A histidine on a strand of TsaE, the tRNA threonylcarbamoyladenosine biosynthesis protein from Chlamydiota, offers a binder both a flat ring and a hydrogen-bonding partner. It lies in a site built from strands, loops and helices, addressed here with a helical minibinder of 77 residues. All structures and effects described are computed, and none comes from experiment.

Target sequence: MRVKTYSPEETLGWGRECGKTLPLGSVVALFGDLGAGKTTLIKGIAQGAAGIPLREVLSPTFTYLNIYHGKKTLYHFDLYRLKDPRDFLHLGFDEHFTLEGISLIEWPEKILDLLPPDTLKISLYHLADTERLIEISDHFAI

Starting binder: NAEEIAERLLELAEKFEEVARKADAAGDEETKRISKSWADRSKVAAKAVRLGLFSKGEVEDNLKEIIEVLEEFLKSQ

Computed backbone of the complex, before any changes:
Amino acid sequence: MRVKTYSPEETLGWGRECGKTLPLGSVVALFGDLGAGKTTLIKGIAQGAAGIPLREVLSPTFTYLNIYHGKKTLYHFDLYRLKDPRDFLHLGFDEHFTLEGISLIEWPEKILDLLPPDTLKISLYHLADTERLIEISDHFAI
Amino acid sequence: NAEEIAERLLELAEKFEEVARKADAAGDEETKRISKSWADRSKVAAKAVRLGLFSKGEVEDNLKEIIEVLEEFLKSQ
């Protein structure tokens, strides 16, 4: 599925509707370069899935993981700084791929082999100015 | 040393849990939610320190941020 958005507000709105559809145990892998709109999309998803206010959602680049305790528990990973995928396991982060919460993963390229096979793949592309392309896949392929 | 810093981070995590418990008792859902998230963040930082995953500067930056956030919560009480 491919959707264009023309403002941060449209990206938030799409994220909100997407978040409402995520069952417990969902793992969402968000692909895209820096500035593609991943954080804006995650803010929308977190609000839709768990009622988390937009201002509470911050990318945990330096700490790897923020956990949001809303209507559902959300595990927000930012793996930009992760150098060795084994450290993801040593930190116990794979334990959050459970039926009790939803995982949102920025920079999933760092742990491709560790992602569950039913991981939802979302790719964000910067097209122009405020225009973004959101590309969604129901299954993950390397 | 890494073990002393990790223990300090776990102590900070417990203080955030105390803030969250007080907020829960007061019906303050926003403070409860945010404090629990900072407790979790402090615990992750402690584990990352024990595993040697942070540079010395990164350890200092993480500890400073966590302390500053806790101090802000305690001032608003």

The binder meets the site mainly through its second helix, which runs from the target's Arg55 and Glu56, past that histidine (His69), to Leu91. A loop and the third helix add further contacts. Each mutant is compared with the template, the best design so far, and all changes are in the binder.

The first mutant is K36R+V44K+L51P+E58F. In the template, Lys36 rests on the target's His69, Val44 on Phe93, and Leu51 on His90 and Leu91, while Glu58 forms a salt bridge with Arg81. Against the template, this mutant likely loses on binding. The pose shifts: Lys44 pairs with the target's Glu95 and hydrogen-bonds to the Leu89 backbone, and Phe58 meets Tyr64, Asp87 and Leu91. Arg36 and Pro51 find no lasting partner, and the new contacts apparently fail to repay those lost.

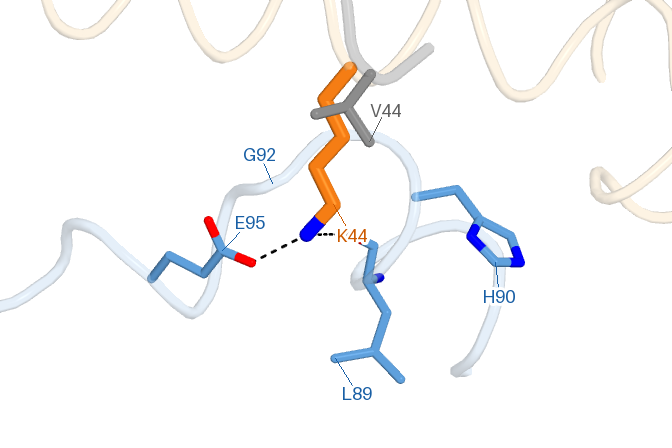
V44K near the target's Leu89, His90, Gly92 and Glu95, with the old binder laid onto the new pose (old side chain gray, new orange, target blue). Here and below, any dashes link polar atoms that lie close in one sampled model; the text counts only contacts that most of the models share.

R33K+S37E+L53G alters Arg33, which lies against the target's Pro53 and His69 and pairs with Glu56; Ser37, hydrogen-bonded to the Ile67 backbone; and Leu53, which covers Asp87 and Leu91. When these changes enter the binder, predicted affinity falls sharply. No reliable pose emerges, so the damage cannot be traced to one change.

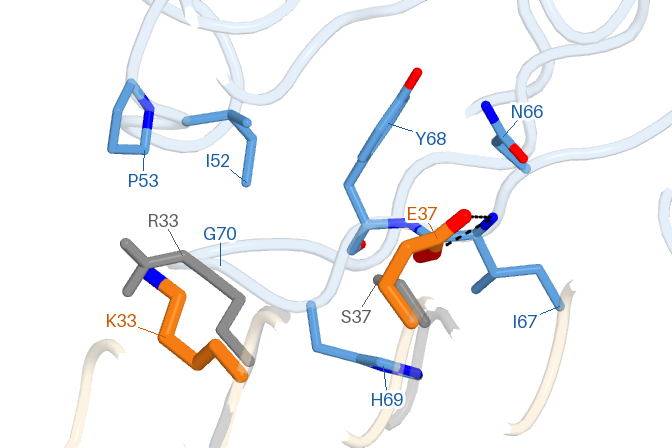
R33K and S37E beside the target's Pro53, Ile67 and His69.

V44I lengthens the valine that touches the target's Phe93. Under this mutant, interaction with the target is predicted to be favoured, and it becomes the template. Ile44 keeps Phe93 and also reaches Thr63 and Leu65, while the binder's Phe54, Glu58 and Asn62 gain contact with the target's Phe62. The extra methylene probably fills a largely nonpolar gap and settles the neighbouring structure against that ring.

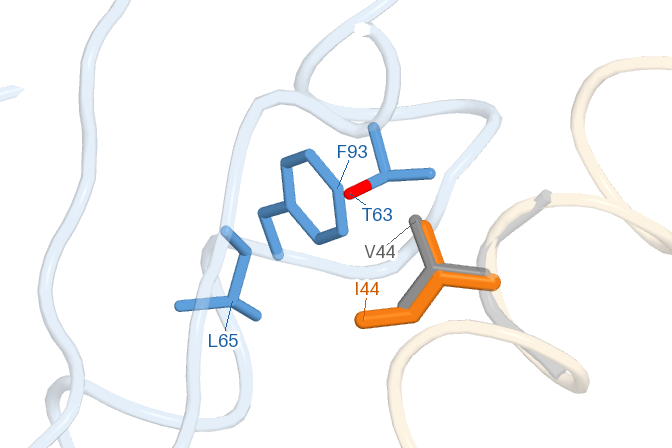
V44I with the target's Thr63, Leu65 and Phe93.

In R41Y+A48G+L51T+E65K, the outgoing Arg41 hydrogen-bonds to the target's Asn66, Ala48 grazes Leu91, Leu51 covers His90 and Leu91, and Glu65 has no regular partner. On this prediction, the changes would make binding weaker. Tyr41 lies on Thr63 without the hydrogen bond, Gly48 and Thr51 only brush Leu91, and the binder's Glu58 loses Phe62 and Arg81. Poorer polar pairing and thinner packing may both contribute.

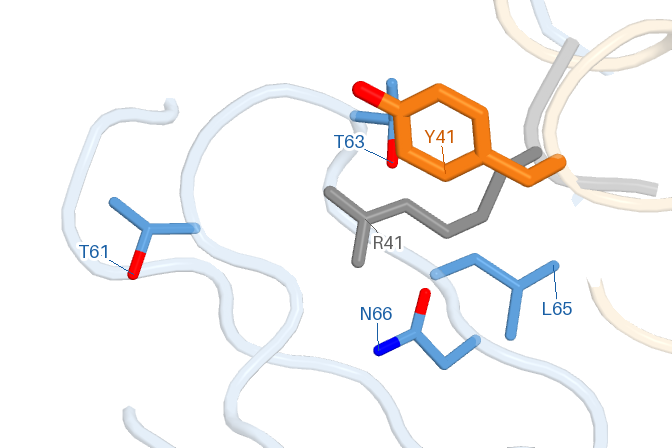
R41Y with the target's Thr61, Thr63, Leu65 and Asn66.

E58Q removes the charge from a third-helix residue that touches the target's Phe62 and pairs with Arg81. Computed affinity following the change turns out about the same, and the template stands. Gln58 keeps the ring contact without the salt bridge, which suggests that this ion pair contributes little.

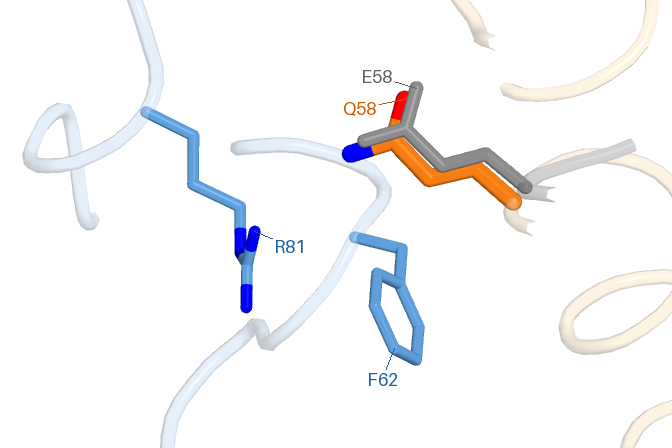
E58Q with the target's Phe62 and Arg81.

E30L+A45E+L51A+L53D replaces Glu30, paired with the target's Arg55 but close to the like-charged Glu56; Ala45, at the fringe of Thr63; and the two leucines over Leu91. Against the template, it likely loses heavily on binding. The model cannot place this binder with confidence. Stripping the cover from Leu91 while putting an acid near the target's Asp87 is one plausible cause.

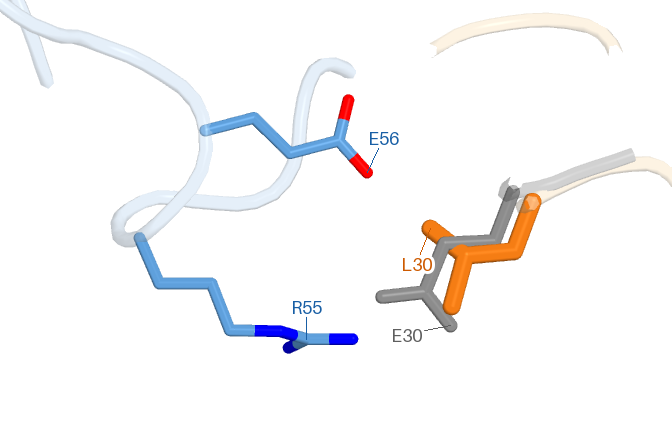
E30L near the target's Arg55 and Glu56, with the mutant laid onto the template's pose.

D40K+L53F+D61Q changes Asp40, which lies on the target's Ile67 and hydrogen-bonds to His69, together with Leu53, on Asp87 and Leu91, and Asp61, on Phe62. With these in the binder, expected affinity drops steeply. There is no dependable pose to inspect, though reversing the charge beside His69 or crowding the loop with a ring could each be responsible.

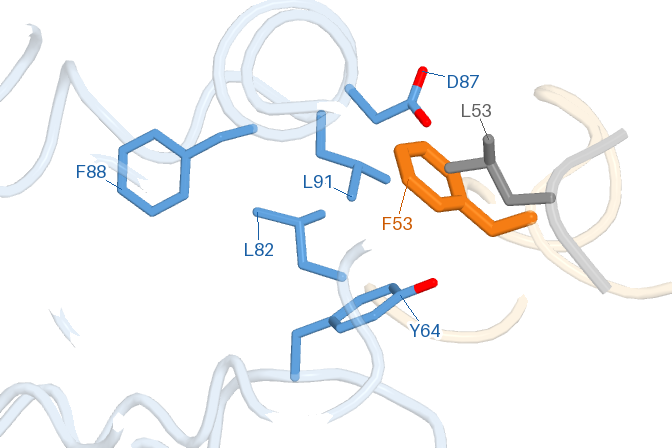
L53F near the target's Tyr64, Asp87 and Leu91, with the mutant laid onto the template's pose.

R33K+I34V+S37E revisits Arg33, which spans the target's Pro53, Glu56 and His69, and Ser37, bonded to the Ile67 backbone, and it trims Ile34, which leans on Glu56. Interaction with the target is predicted to be strongly disfavoured, and the pose is again uncertain. Both mutants carrying R33K and S37E fare badly, which casts suspicion on the pair without separating them.

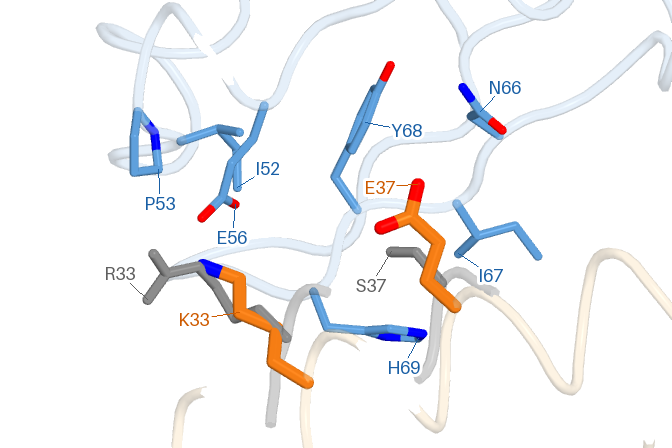
R33K and S37E beside the target's Pro53, Glu56, Ile67 and His69.

K36L exchanges the lysine resting on the target's His69. On this prediction, binding would be essentially no different, so the change is not retained. Leu36 lies on the same ring, implying that the contact needs a carbon chain rather than a charge.

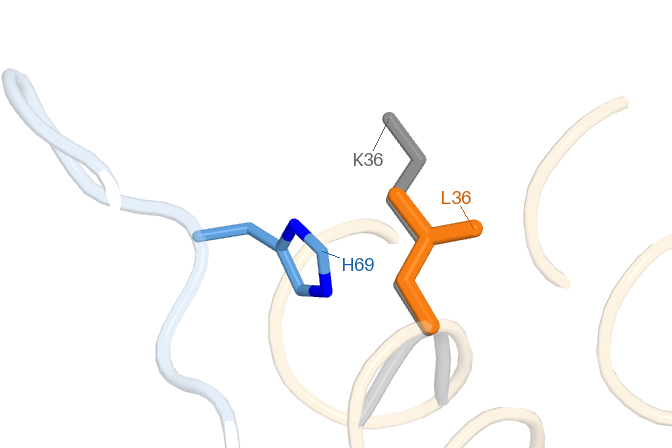
K36L with the target's His69.

L51A shortens only the leucine near the end of the second helix that covers the target's His90 and Leu91. Modelled affinity turns out much lower. Ala51 scarcely reaches His90, the binder's Lys47 stops packing against Leu91, and Glu58 leaves Phe62. The leucine's bulk seems to secure this end of the interface, consistent with the losses of the earlier mutants carrying proline, threonine or alanine here.

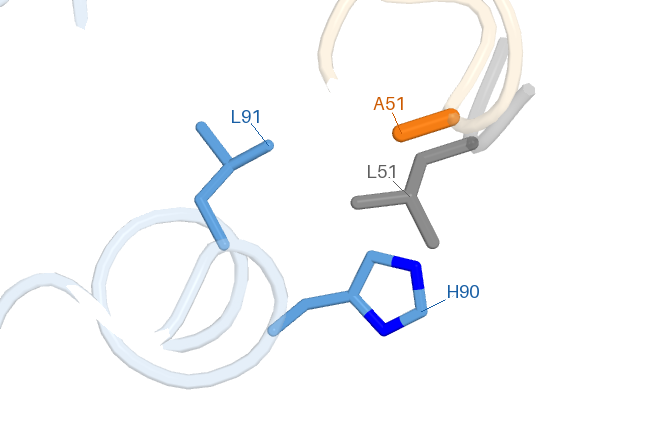
L51A with the target's His90 and Leu91.

S37F+A39S+R41K+N62Q replaces Ser37 and Arg41, hydrogen-bonded to the target's Ile67 backbone and Asn66 respectively, along with Ala39, which has no steady contact, and Asn62, which touches Phe62. Against the template, it likely wins on binding, and all four changes are carried forward. Phe37 gives up the hydrogen bond but spreads over Leu58, Asn66 and Tyr68. Lys41 bonds to Thr63, Asn66 and the Pro60 backbone, while Ser39 stays idle and Gln62 makes only glancing contact. The aromatic packing and the lysine's bonds are plausible sources of the gain, though neither is isolated. Since phenylalanine fits at 37, any trouble with glutamate there probably reflects charge more than size.

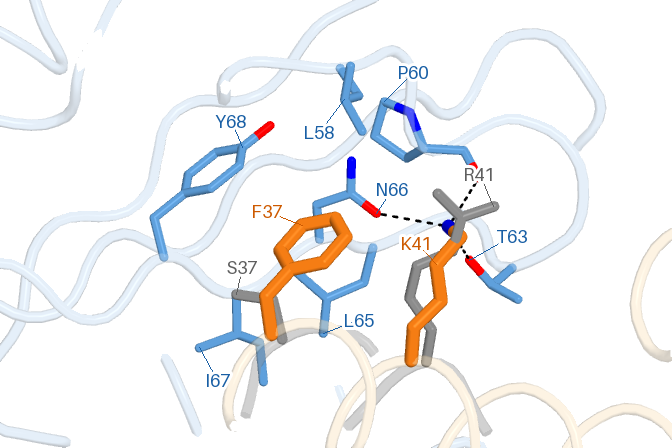
R41K and S37F with the target's Leu58, Pro60, Thr63, Asn66 and Tyr68.

K36L+A48L+F54L puts leucine in place of Lys36, on the target's His69; Ala48, just within reach of Leu91; and Phe54, on Phe62 and Thr63. With these changes, predicted affinity rises, and the mutant becomes the template. Leu48 bridges Thr63, Tyr64 and Leu91, Leu54 keeps Phe62, and Leu36 keeps His69. The binder's Gln62 settles onto Phe62, although Ile44 no longer packs against Phe93, nor Lys47 against Leu91. As K36L alone was neutral, the gain probably comes from Leu48 filling empty space, perhaps helped by the smaller residue at 54.

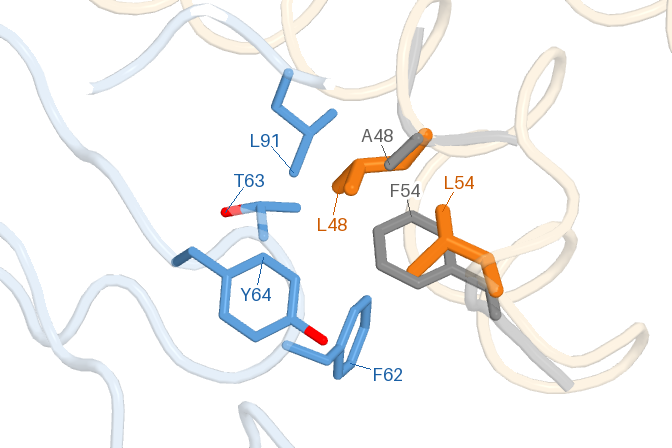
A48L and F54L with the target's Phe62, Thr63, Tyr64 and Leu91.

I34M+D40E+K41L alters Ile34, on the target's Glu56; Asp40, on Ile67 and bonded to His69; and Lys41, bonded to Pro60, Thr63 and Asn66. Under this mutant, the modelled interaction is heavily disfavoured. Met34 and Glu40 preserve their predecessors' contacts, but Leu41 can only lean on Thr63, and the binder's Arg33 and Gln62 lose His69 and Phe62 respectively. Leaving the polar groups around position 41 without a donor is the likeliest explanation.

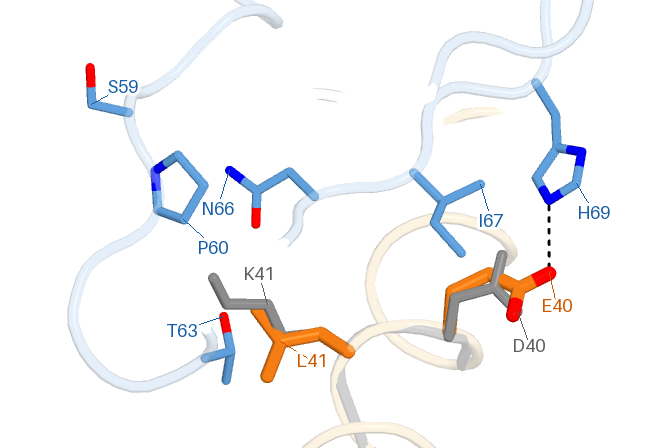
K41L and D40E with the target's Pro60, Thr63, Asn66, Ile67 and His69.

E30L+K41P+K47H removes Glu30, near the target's Glu56; Lys41, with its bonds to Pro60, Thr63 and Asn66; and Lys47, which bonds to the Leu91 backbone. On this prediction, binding would be far weaker, and no trustworthy pose is found. A mid-helix proline cannot supply the lysine's bonds and may also bend the main binding helix.

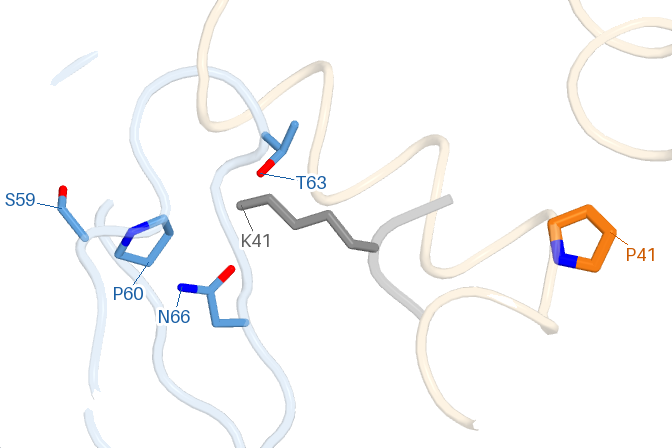
K41P near the target's Ser59, Pro60, Thr63 and Asn66, with the mutant laid onto the template's pose.

E30D+F37V+E58N+D61P changes Glu30, near the target's Glu56; Phe37, over Leu58, Asn66 and Tyr68; and Glu58 and Asp61, which touch and graze Phe62 respectively. Computed affinity turns out lower. Asp30 pairs with Arg55, but Val37 falls short of Leu58, and Asn58 and Pro61 hold no contact. The binder's Leu48 also loses Thr63 and Tyr64, and Leu51 loses Leu91. The salt bridge and some regained packing by Ile44 and Lys47 seem too little to compensate.

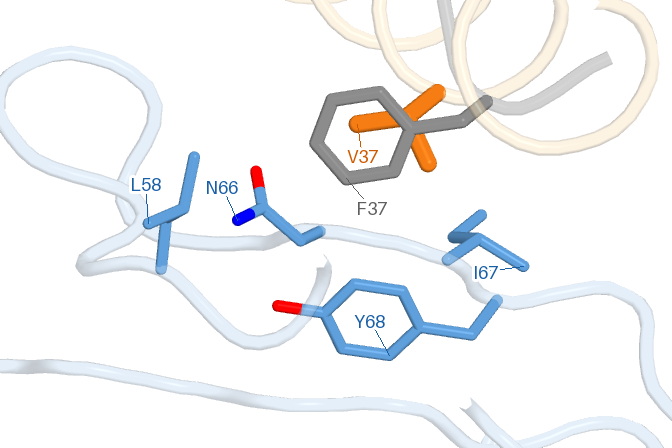
F37V with the target's Leu58, Asn66, Ile67 and Tyr68.

L36I+K41Y+L53M+E58K replaces Leu36, on the target's His69; Lys41, bonded to Pro60, Thr63 and Asn66; Leu53, on Asp87 and Leu91; and Glu58, on Phe62. Against the template, it likely loses on binding by a wide margin. Ile36 and Met53 keep the old contacts, and the methionine adds Tyr64. Tyr41, however, lies on Phe62 and Thr63 without hydrogen bonds, Lys58 disengages, and the binder's Phe37 slips off Leu58. Once more, packing at 41 appears a poor substitute for polar bonds.

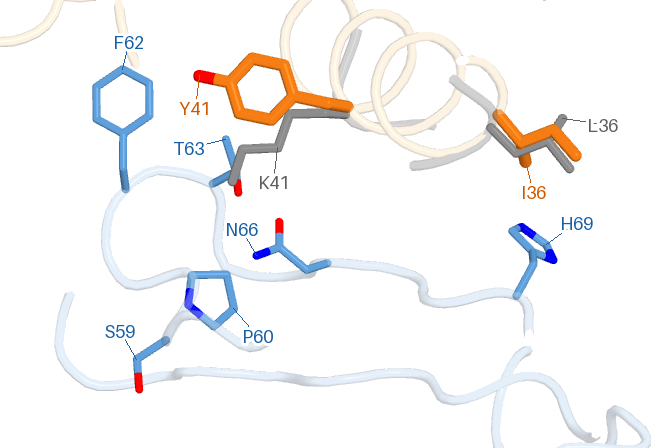
K41Y and L36I with the target's Pro60, Phe62, Thr63, Asn66 and His69.

The best design overall is the template established by K36L+A48L+F54L, which also carries V44I and S37F+A39S+R41K+N62Q. It is predicted to bind far better than the starting binder, with a confidently modelled interface.

Final binder: NAEEIAERLLELAEKFEEVARKADAAGDEETKRISLFWSDKSKIAAKLVRLGLLSKGEVEDQLKEIIEVLEEFLKSQ

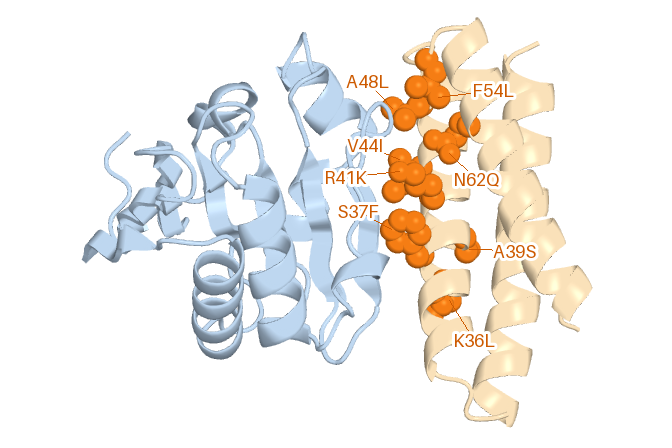
The whole final complex, with the target pale blue, the binder pale orange, and side chains that differ from the start as orange spheres.

The predictions favour a helix that presents substantial nonpolar side chains along this site: isoleucine at 44 against the target's Thr63, Leu65 and Ile67, and leucines at 48, 51 and 53 around Leu91. Single changes support 44 and 51 most directly. Position 37 appears to suit an aromatic ring over Leu58 and Tyr68, and position 41 a flexible donor such as lysine for Pro60, Thr63 and Asn66. The binder's Arg33 and Asp40 are worth keeping around His69, although neither is tested alone, and positions 54, 58 and 62 supply packing against the target's Phe62. Charge seems dispensable at 36 and 58. The predictions argue against shrinking Leu51, placing a ring or a nonpolar residue at 41, combining lysine at 33 with glutamate at 37, and introducing proline into the contacting helices.